Interviewer: The target is the CRISPR-associated endoribonuclease Cas2 from Desulfovibrio: MDGHYLVLYDIADNRRLARAASIVLDYGVRVQRSVYEVYLTQHTLQVLQCRLAAVIDPEEDGVKIFPLCESCAGRRRACGATLPQASEPLPWTVI

The starting minibinder is: SNYTPLARIEAGPGGRMRIEAAQREDGELRVQMKNVSPETRATIERLADLFQRAIDAAESPAQRLEIGQDLAKILRKVAEEAQ

Predicted structure:
């Protein structure tokens, strides 16, 4: 089952910015410039991370991927830690 | 309740647009806006909702603060683009 994630980035170069946007749009929707809402499995999260790593400059750019709580996406309560075993697959990640 | 300021943004002609964001100790966000277009208001409300969901999923007070500070940075960009 897909997890729900927020992708943020701060990219210093316009060409790299455009490439990153094109990649992330394969997985979700733009909320704001450099802010995306995406749905990923554990496998596609790894693929997205690899694709972004290939485009960004690790010395000038930053990417953050935050998991969103299930209660924010549906019928669950507002705390992401309300279940003993969270169904969301991945912790917060910094590339 | 105790809210710590994250951002106080004044933009547009004469600084009329105002966006204020703050965060409570448990991570709860509060965003207030004056003189923003309906489109800008909708964007900021959606951002606040998504960042609140990320805060609710965060594992530590430090991560909750980091996420709130990231929202403040994004709000500044939204205000700049809205001019």
């Amino acid at each position: 089952m897909d997890g729900h994630y927020l992708v943020l980035y701060d990219i210093a170069d316009n060409r790299r910015l455009a490439r990153a946007a094109s990649i992330v749009l394969d997985y979700g929707v733009r909320v704001q410039r450099s802010v995306y809402e995406v749905y990923l499995t554990q496998h596609t999260l790894q693929v997205l991370q690899c694709r972004l790593a290939a485009v960004i400059d690790p010395e000038e750019d930053g990417v953050k991927i935050f998991p969103l709580c299930e209660s924010c996406a549906g019928r669950r309560r507002a705390c992401g830690a309300t279940l003993p075993q969270a169904s969301e697959p991945l912790p917060w990640t910094v590339i | 309740s105790n809210y710590t300021p994250l951002a106080r943004i004044e933009a547009g002609p004469g600084g009329r647009m105002r966006i204020e964001a703050a965060q409570r100790e448990d991570g709860e966000l509060r965003v207030q806006m004056k003189n923003v277009s309906p489109e800008t208001r909708a964007t900021i409300e959606r951002l606040a909702d998504l960042f609140q969901r990320a805060i609710d999923a965060a594992e530590s007070p430090a991560q909750r603060l980091e996420i709130g500070q990231d929202l403040a940075k994004i709000l500044r960009k939204v205000a700049e683009e809205a001019q």

All structures and outcomes here are computed, and none has been measured.

The first mutant is R53→W, on the binder's first helix, where arginine rests against target L68. What happens?

Designer: It is predicted to destabilize the complex severely. Tryptophan reaches target H4, L68 and A73, and binder I74 picks up target L8, but the binder shifts. A rigid ring may fit here less well than a flexible, charged chain.

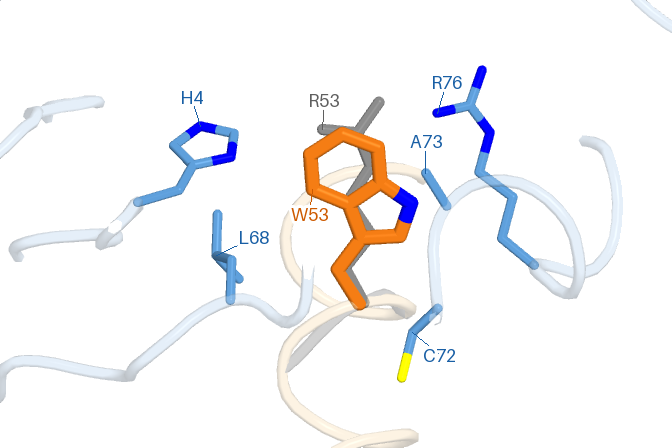
R53→W near target H4, L68, C72, A73 and R76, with the old side chain gray, the new one orange and target residues blue. Throughout, dashed lines are the polar contacts of just the one model drawn; some don't hold up in repeat predictions, and the text doesn't count them.

Interviewer: On the same helix, A57 grazes target P67, L68 and C69. What about A57→G?

Designer: That is expected to reduce affinity. Glycine keeps no lasting contact with the target, and losing the methyl group probably also loosens the helix.

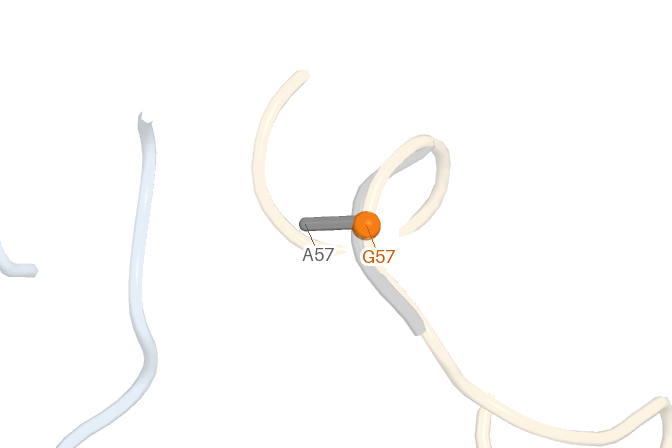
A57→G, with no target residue near enough to draw.

Interviewer: And A57→D, beside that same target stretch?

Designer: The complex is predicted to be strongly destabilized, and no reliable binding arrangement emerges. A carboxylate may be costly to strip of water against these largely nonpolar residues.

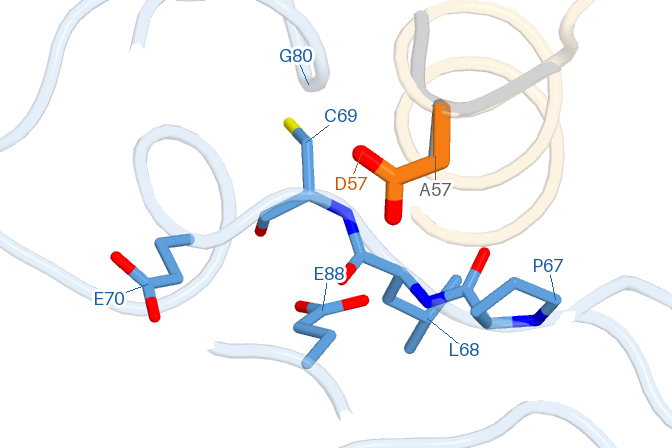
A57→D overlaid on the earlier pose, with target P67, L68, C69, E70, G80 and E88.

Interviewer: Back at the arginine touching target L68, how does R53→Y fare?

Designer: Affinity is expected to fall. Tyrosine still meets L68, while the binder moves and its E20 finds target W92. Both aromatics do worse than arginine, suggesting that its charge or flexibility matters.

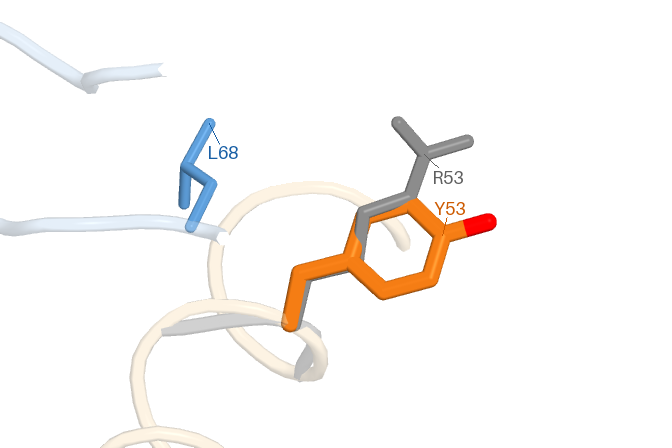
R53→Y beside target L68.

Interviewer: What does A57→T do to alanine's light contact with target P67, L68 and C69?

Designer: It is predicted to stabilize the complex, and this mutant becomes the incumbent. Threonine hydrogen-bonds to the backbone of target P67 and nestles against P67, L68, C69 and A73. Its hydroxyl and methyl probably supply a polar anchor and a closer fit without adding charge.

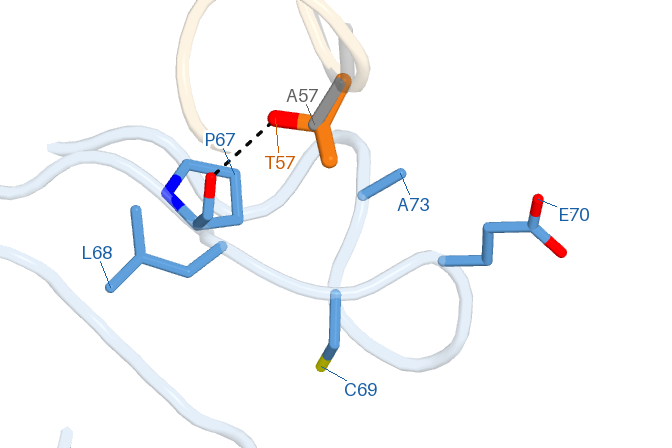
A57→T with target P67, L68, C69, E70 and A73.

Interviewer: With T57 carried forward, take F51→E. This first-helix phenylalanine covers L6 and L8 on a target strand.

Designer: A large drop in affinity is expected. The binder docks differently, with the glutamate hydrogen-bonding to target H43. The leucine patch presumably needs a hydrophobic cover, which a charged group cannot give.

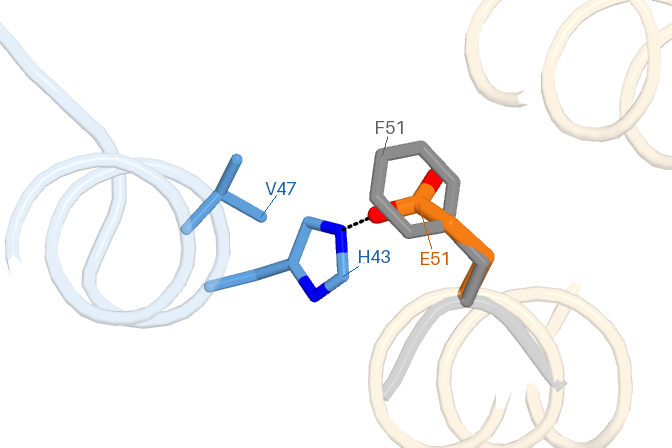
F51→E with target H43 and V47.

Interviewer: On the binder's second helix, E66 forms salt bridges with target K64 and R76. What follows from E66→Y?

Designer: It is predicted to destabilize the complex greatly. Tyrosine finds no stable partner and the binder shifts, separating its L47, K73 and K77 from target V35, P84 and D10, respectively. The missing negative charge is the likely cause.

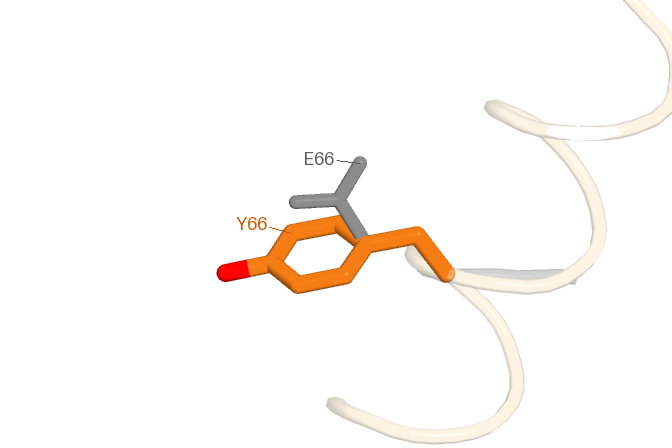
E66→Y, with no target residue within drawing range.

Interviewer: L50, on the first helix, lies against target L6 and V31. How about L50→I?

Designer: This substitution is expected to reduce affinity. Isoleucine adds contacts with target E37 and L68, but the binder is displaced, its A54 leaving target F66 and its K73 leaving P84. Branching nearer the backbone may spoil the fit.

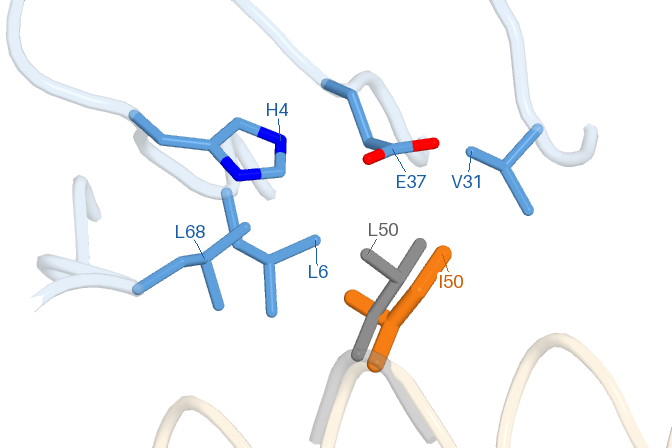
L50→I among target H4, L6, V31, E37 and L68.

Interviewer: E80, on the second helix, has no persistent target contact. What about E80→F?

Designer: Predicted affinity is essentially unchanged, so the incumbent stays. Phenylalanine also finds no regular partner. Binder K73 loses its hydrogen bond to the backbone of target P84, which suggests that bond is worth little.

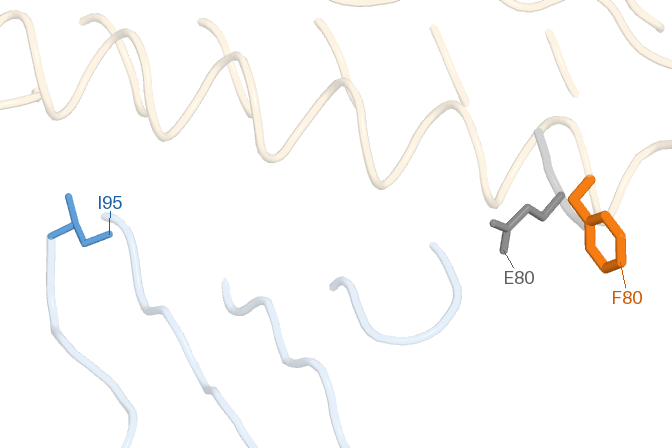
E80→F with target I95.

Interviewer: Next is R46→L, replacing a first-helix arginine that pairs with target E37.

Designer: Severe destabilization is predicted, with the binder's placement left uncertain. Leucine cannot form the salt bridge, which likely helps position this helix.

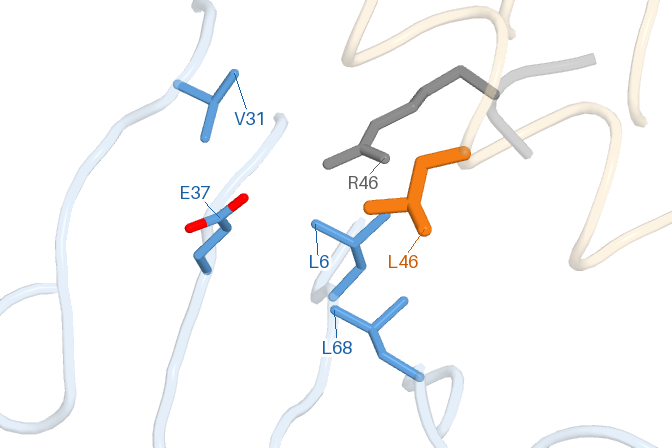
R46→L with target L6, V31, E37 and L68.

Interviewer: Near the end of the second helix, E81 hydrogen-bonds to target Q32 and forms a salt bridge with R33. And E81→L?

Designer: It is expected to reduce affinity. Leucine only brushes Q32. The binder shifts, its L50 gaining target E37 while its E66, K73 and K77 lose polar links. This edge of the site seems to prefer an acid.

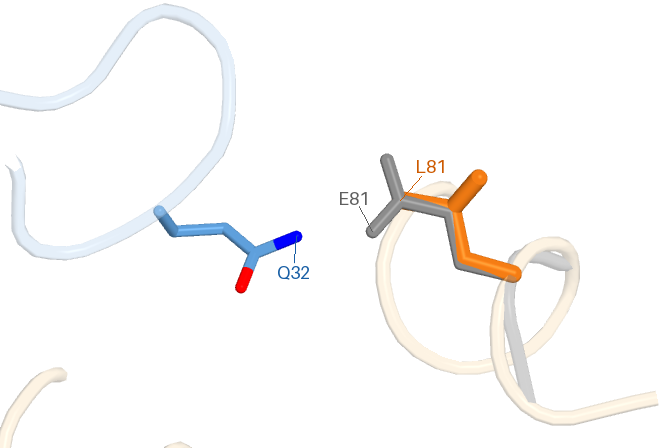
E81→L beside target Q32.

Interviewer: A54, on the first helix, sits against target F66. What does A54→K do?

Designer: The complex is predicted to be heavily destabilized. The binder adopts another orientation, with lysine against target H43. There is probably too little room by F66 for a long, charged chain.

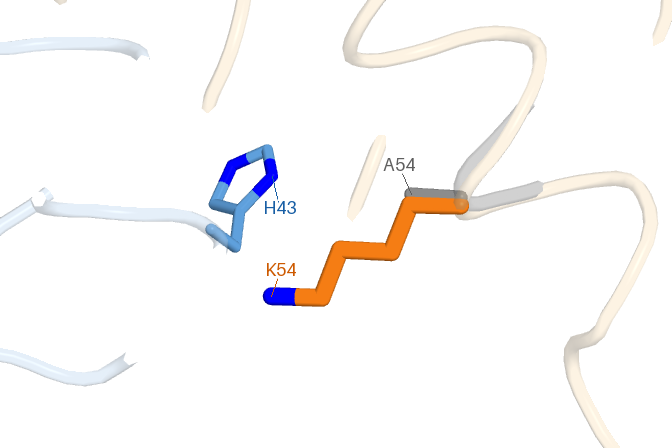
A54→K beside target H43.

Interviewer: Return to the glutamate that pairs with target K64 and R76. What about E66→M?

Designer: Affinity is expected to drop sharply. Methionine touches target F66, but the salt bridges disappear, the binder moves and its K73 releases target P84. As with tyrosine, an uncharged side chain apparently cannot replace the acid.

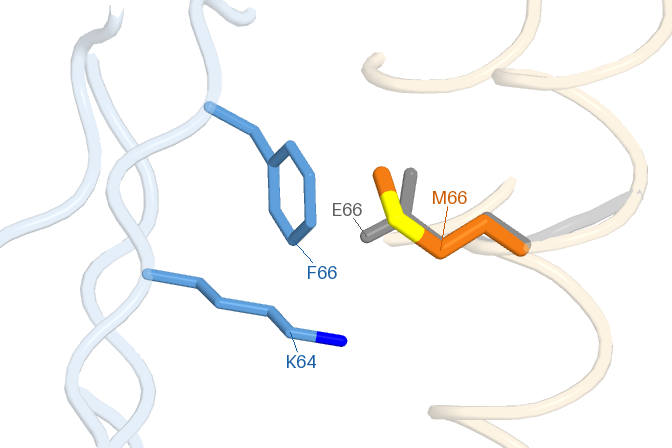
E66→M with target K64 and F66.

Interviewer: L47, on the first helix, fits against target V31, Q32 and V35. How does L47→R fare?

Designer: It is predicted to destabilize the complex drastically, leaving no dependable docked structure. Arginine would likely force a bulky charge against the valines.

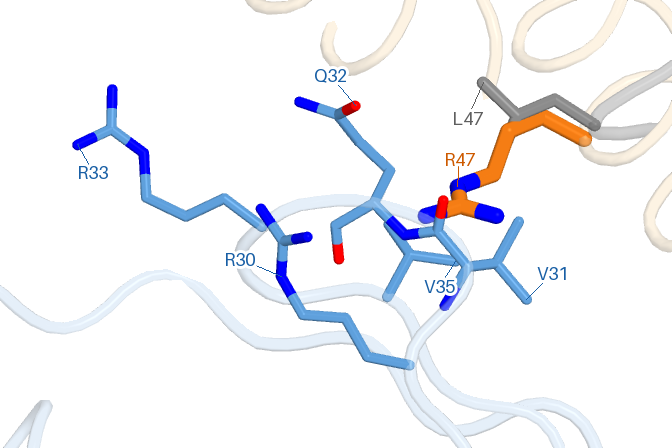
L47→R overlaid on the earlier pose, with target R30, V31, Q32, R33 and V35.

Interviewer: And the opposite charge at that spot, L47→D?

Designer: Again a large loss of affinity is expected, with no well-defined placement. Since neither charge is tolerated, the position probably needs hydrophobic packing.

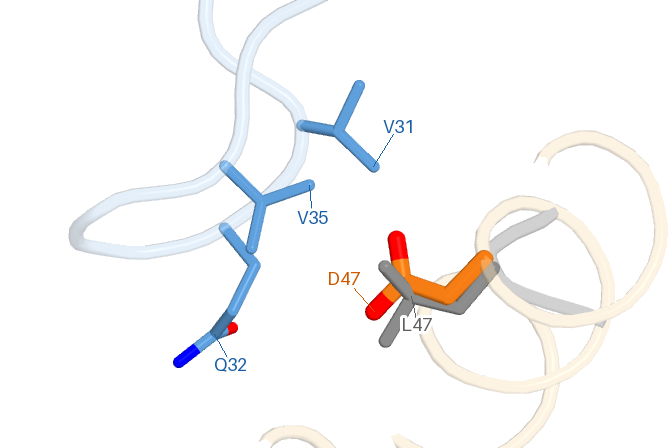
L47→D overlaid on the earlier pose, with target V31, Q32 and V35.

Interviewer: On the second helix, I74 contacts target V35. What comes of I74→M?

Designer: Predicted stability stays about level, and the incumbent is kept. Methionine preserves the V35 contact. As the binder shifts, its R46 gains target V31 and its R53 hydrogen-bonds to H4 and C69, while its E66 and K73 lose R76 and P84. These changes may offset each other.

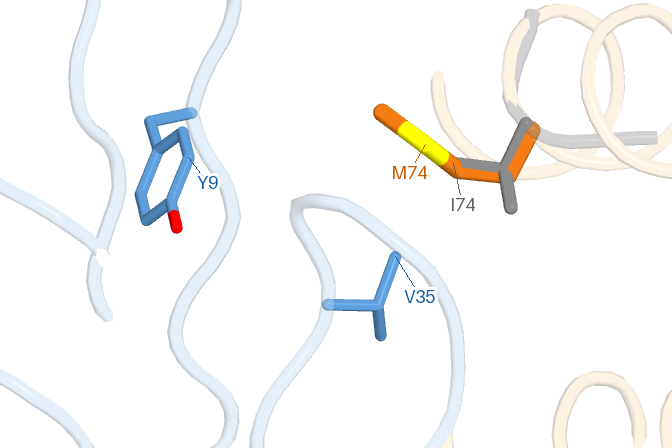
I74→M with target Y9 and V35.

Interviewer: K77, also on the second helix, forms a salt bridge with target D10. What about K77→D?

Designer: This is expected to enhance affinity, making it the new incumbent. Aspartate pairs with target R33 instead. The binder shifts so that its E20, L50 and Q52 meet target W92, E37 and R76, while its E66 loses R76 and its K73 loses P84. An acid by R33 likely helps, though the repositioning may contribute too.

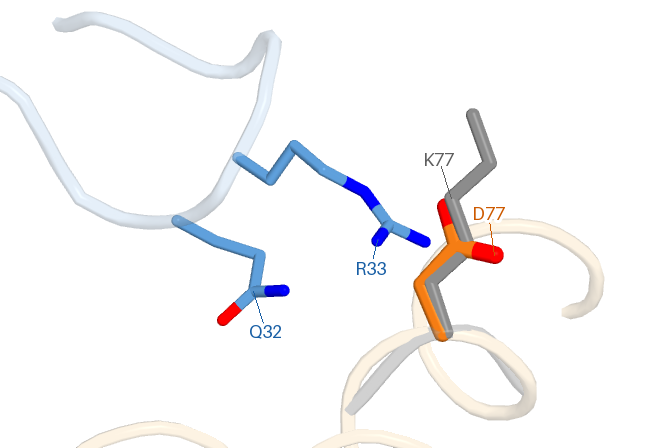
K77→D with target Q32 and R33.

Interviewer: With T57 and D77 in place, consider Q63→K. The glutamine only skims target F66.

Designer: That is predicted to destabilize the complex. Lysine skims F66 too, but the binder shifts and its R53 loses a salt bridge with target E70. The local contacts do not explain why.

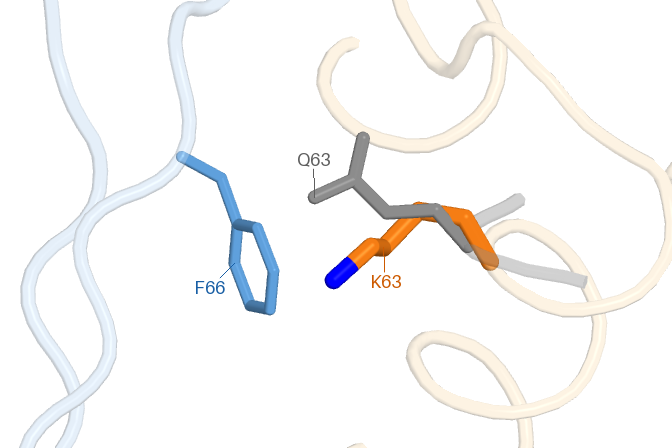
Q63→K beside target F66.

Interviewer: R24 is on the binder's second strand, with no sustained target contact. What does R24→W do?

Designer: It is expected to reduce affinity greatly. Tryptophan makes no lasting contact either, yet the binder moves, its E20 leaving target W92 and its Q52 and D56 leaving R76. The effect appears indirect, perhaps acting through the binder's fold.

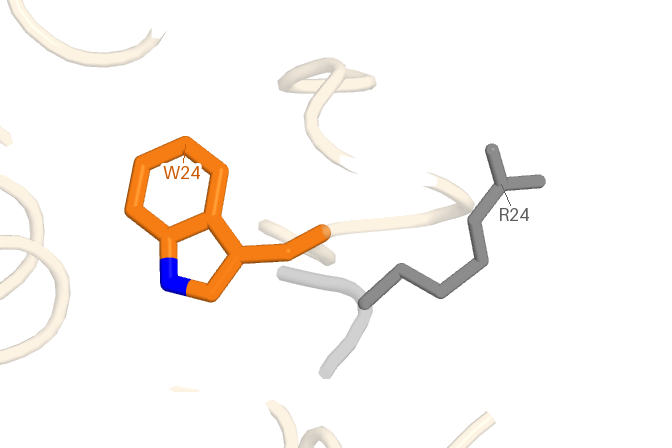
R24→W, with no target residue close enough to show.

Interviewer: Which design comes out best overall?

Designer: The one carrying A57→T and K77→D. It is predicted to form a far more stable complex than the starting design, with a confidently modelled interface.

Its sequence is: SNYTPLARIEAGPGGRMRIEAAQREDGELRVQMKNVSPETRATIERLADLFQRAIDTAESPAQRLEIGQDLAKILRDVAEEAQ

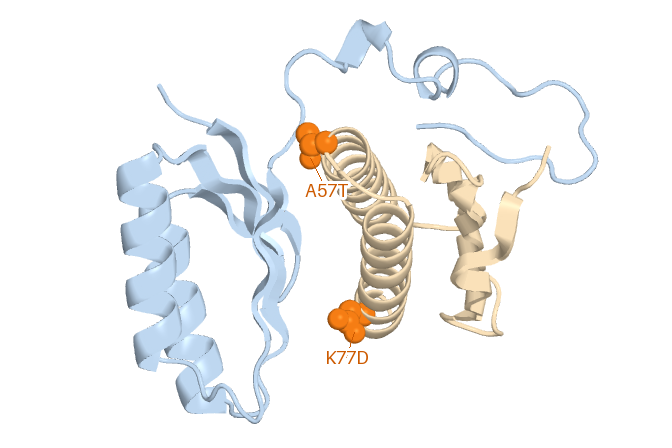
The final complex, with the target pale blue, the binder pale orange and the side chains that differ from the start as orange spheres.

Interviewer: What does this target want from a binder?

Designer: The predictions favor a hydrophobic center laid across the target's strands. Binder L47 covers target V31 and V35, L50 covers L6 and V31, and F51 covers L6 and L8. Position 74 accepts isoleucine or methionine against V35, while a small residue suits position 54 by F66.

Around that center, they favor matched charges: binder R46 with target E37, E66 and D70 with K64, and D77 and E81 with R33. Along the target's P67 to E70 stretch, they favor threonine at binder position 57 for its backbone hydrogen bond, and arginine at 53.

They disfavor charges at binder positions 47, 51, 54 and 57, glycine at 57, aromatics at 53, isoleucine at 50, and trading the salt bridges at 46, 66 or 81 for uncharged bulk. Even positions with little or no target contact need care, as lysine at 63 and tryptophan at 24 are both expected to reduce affinity.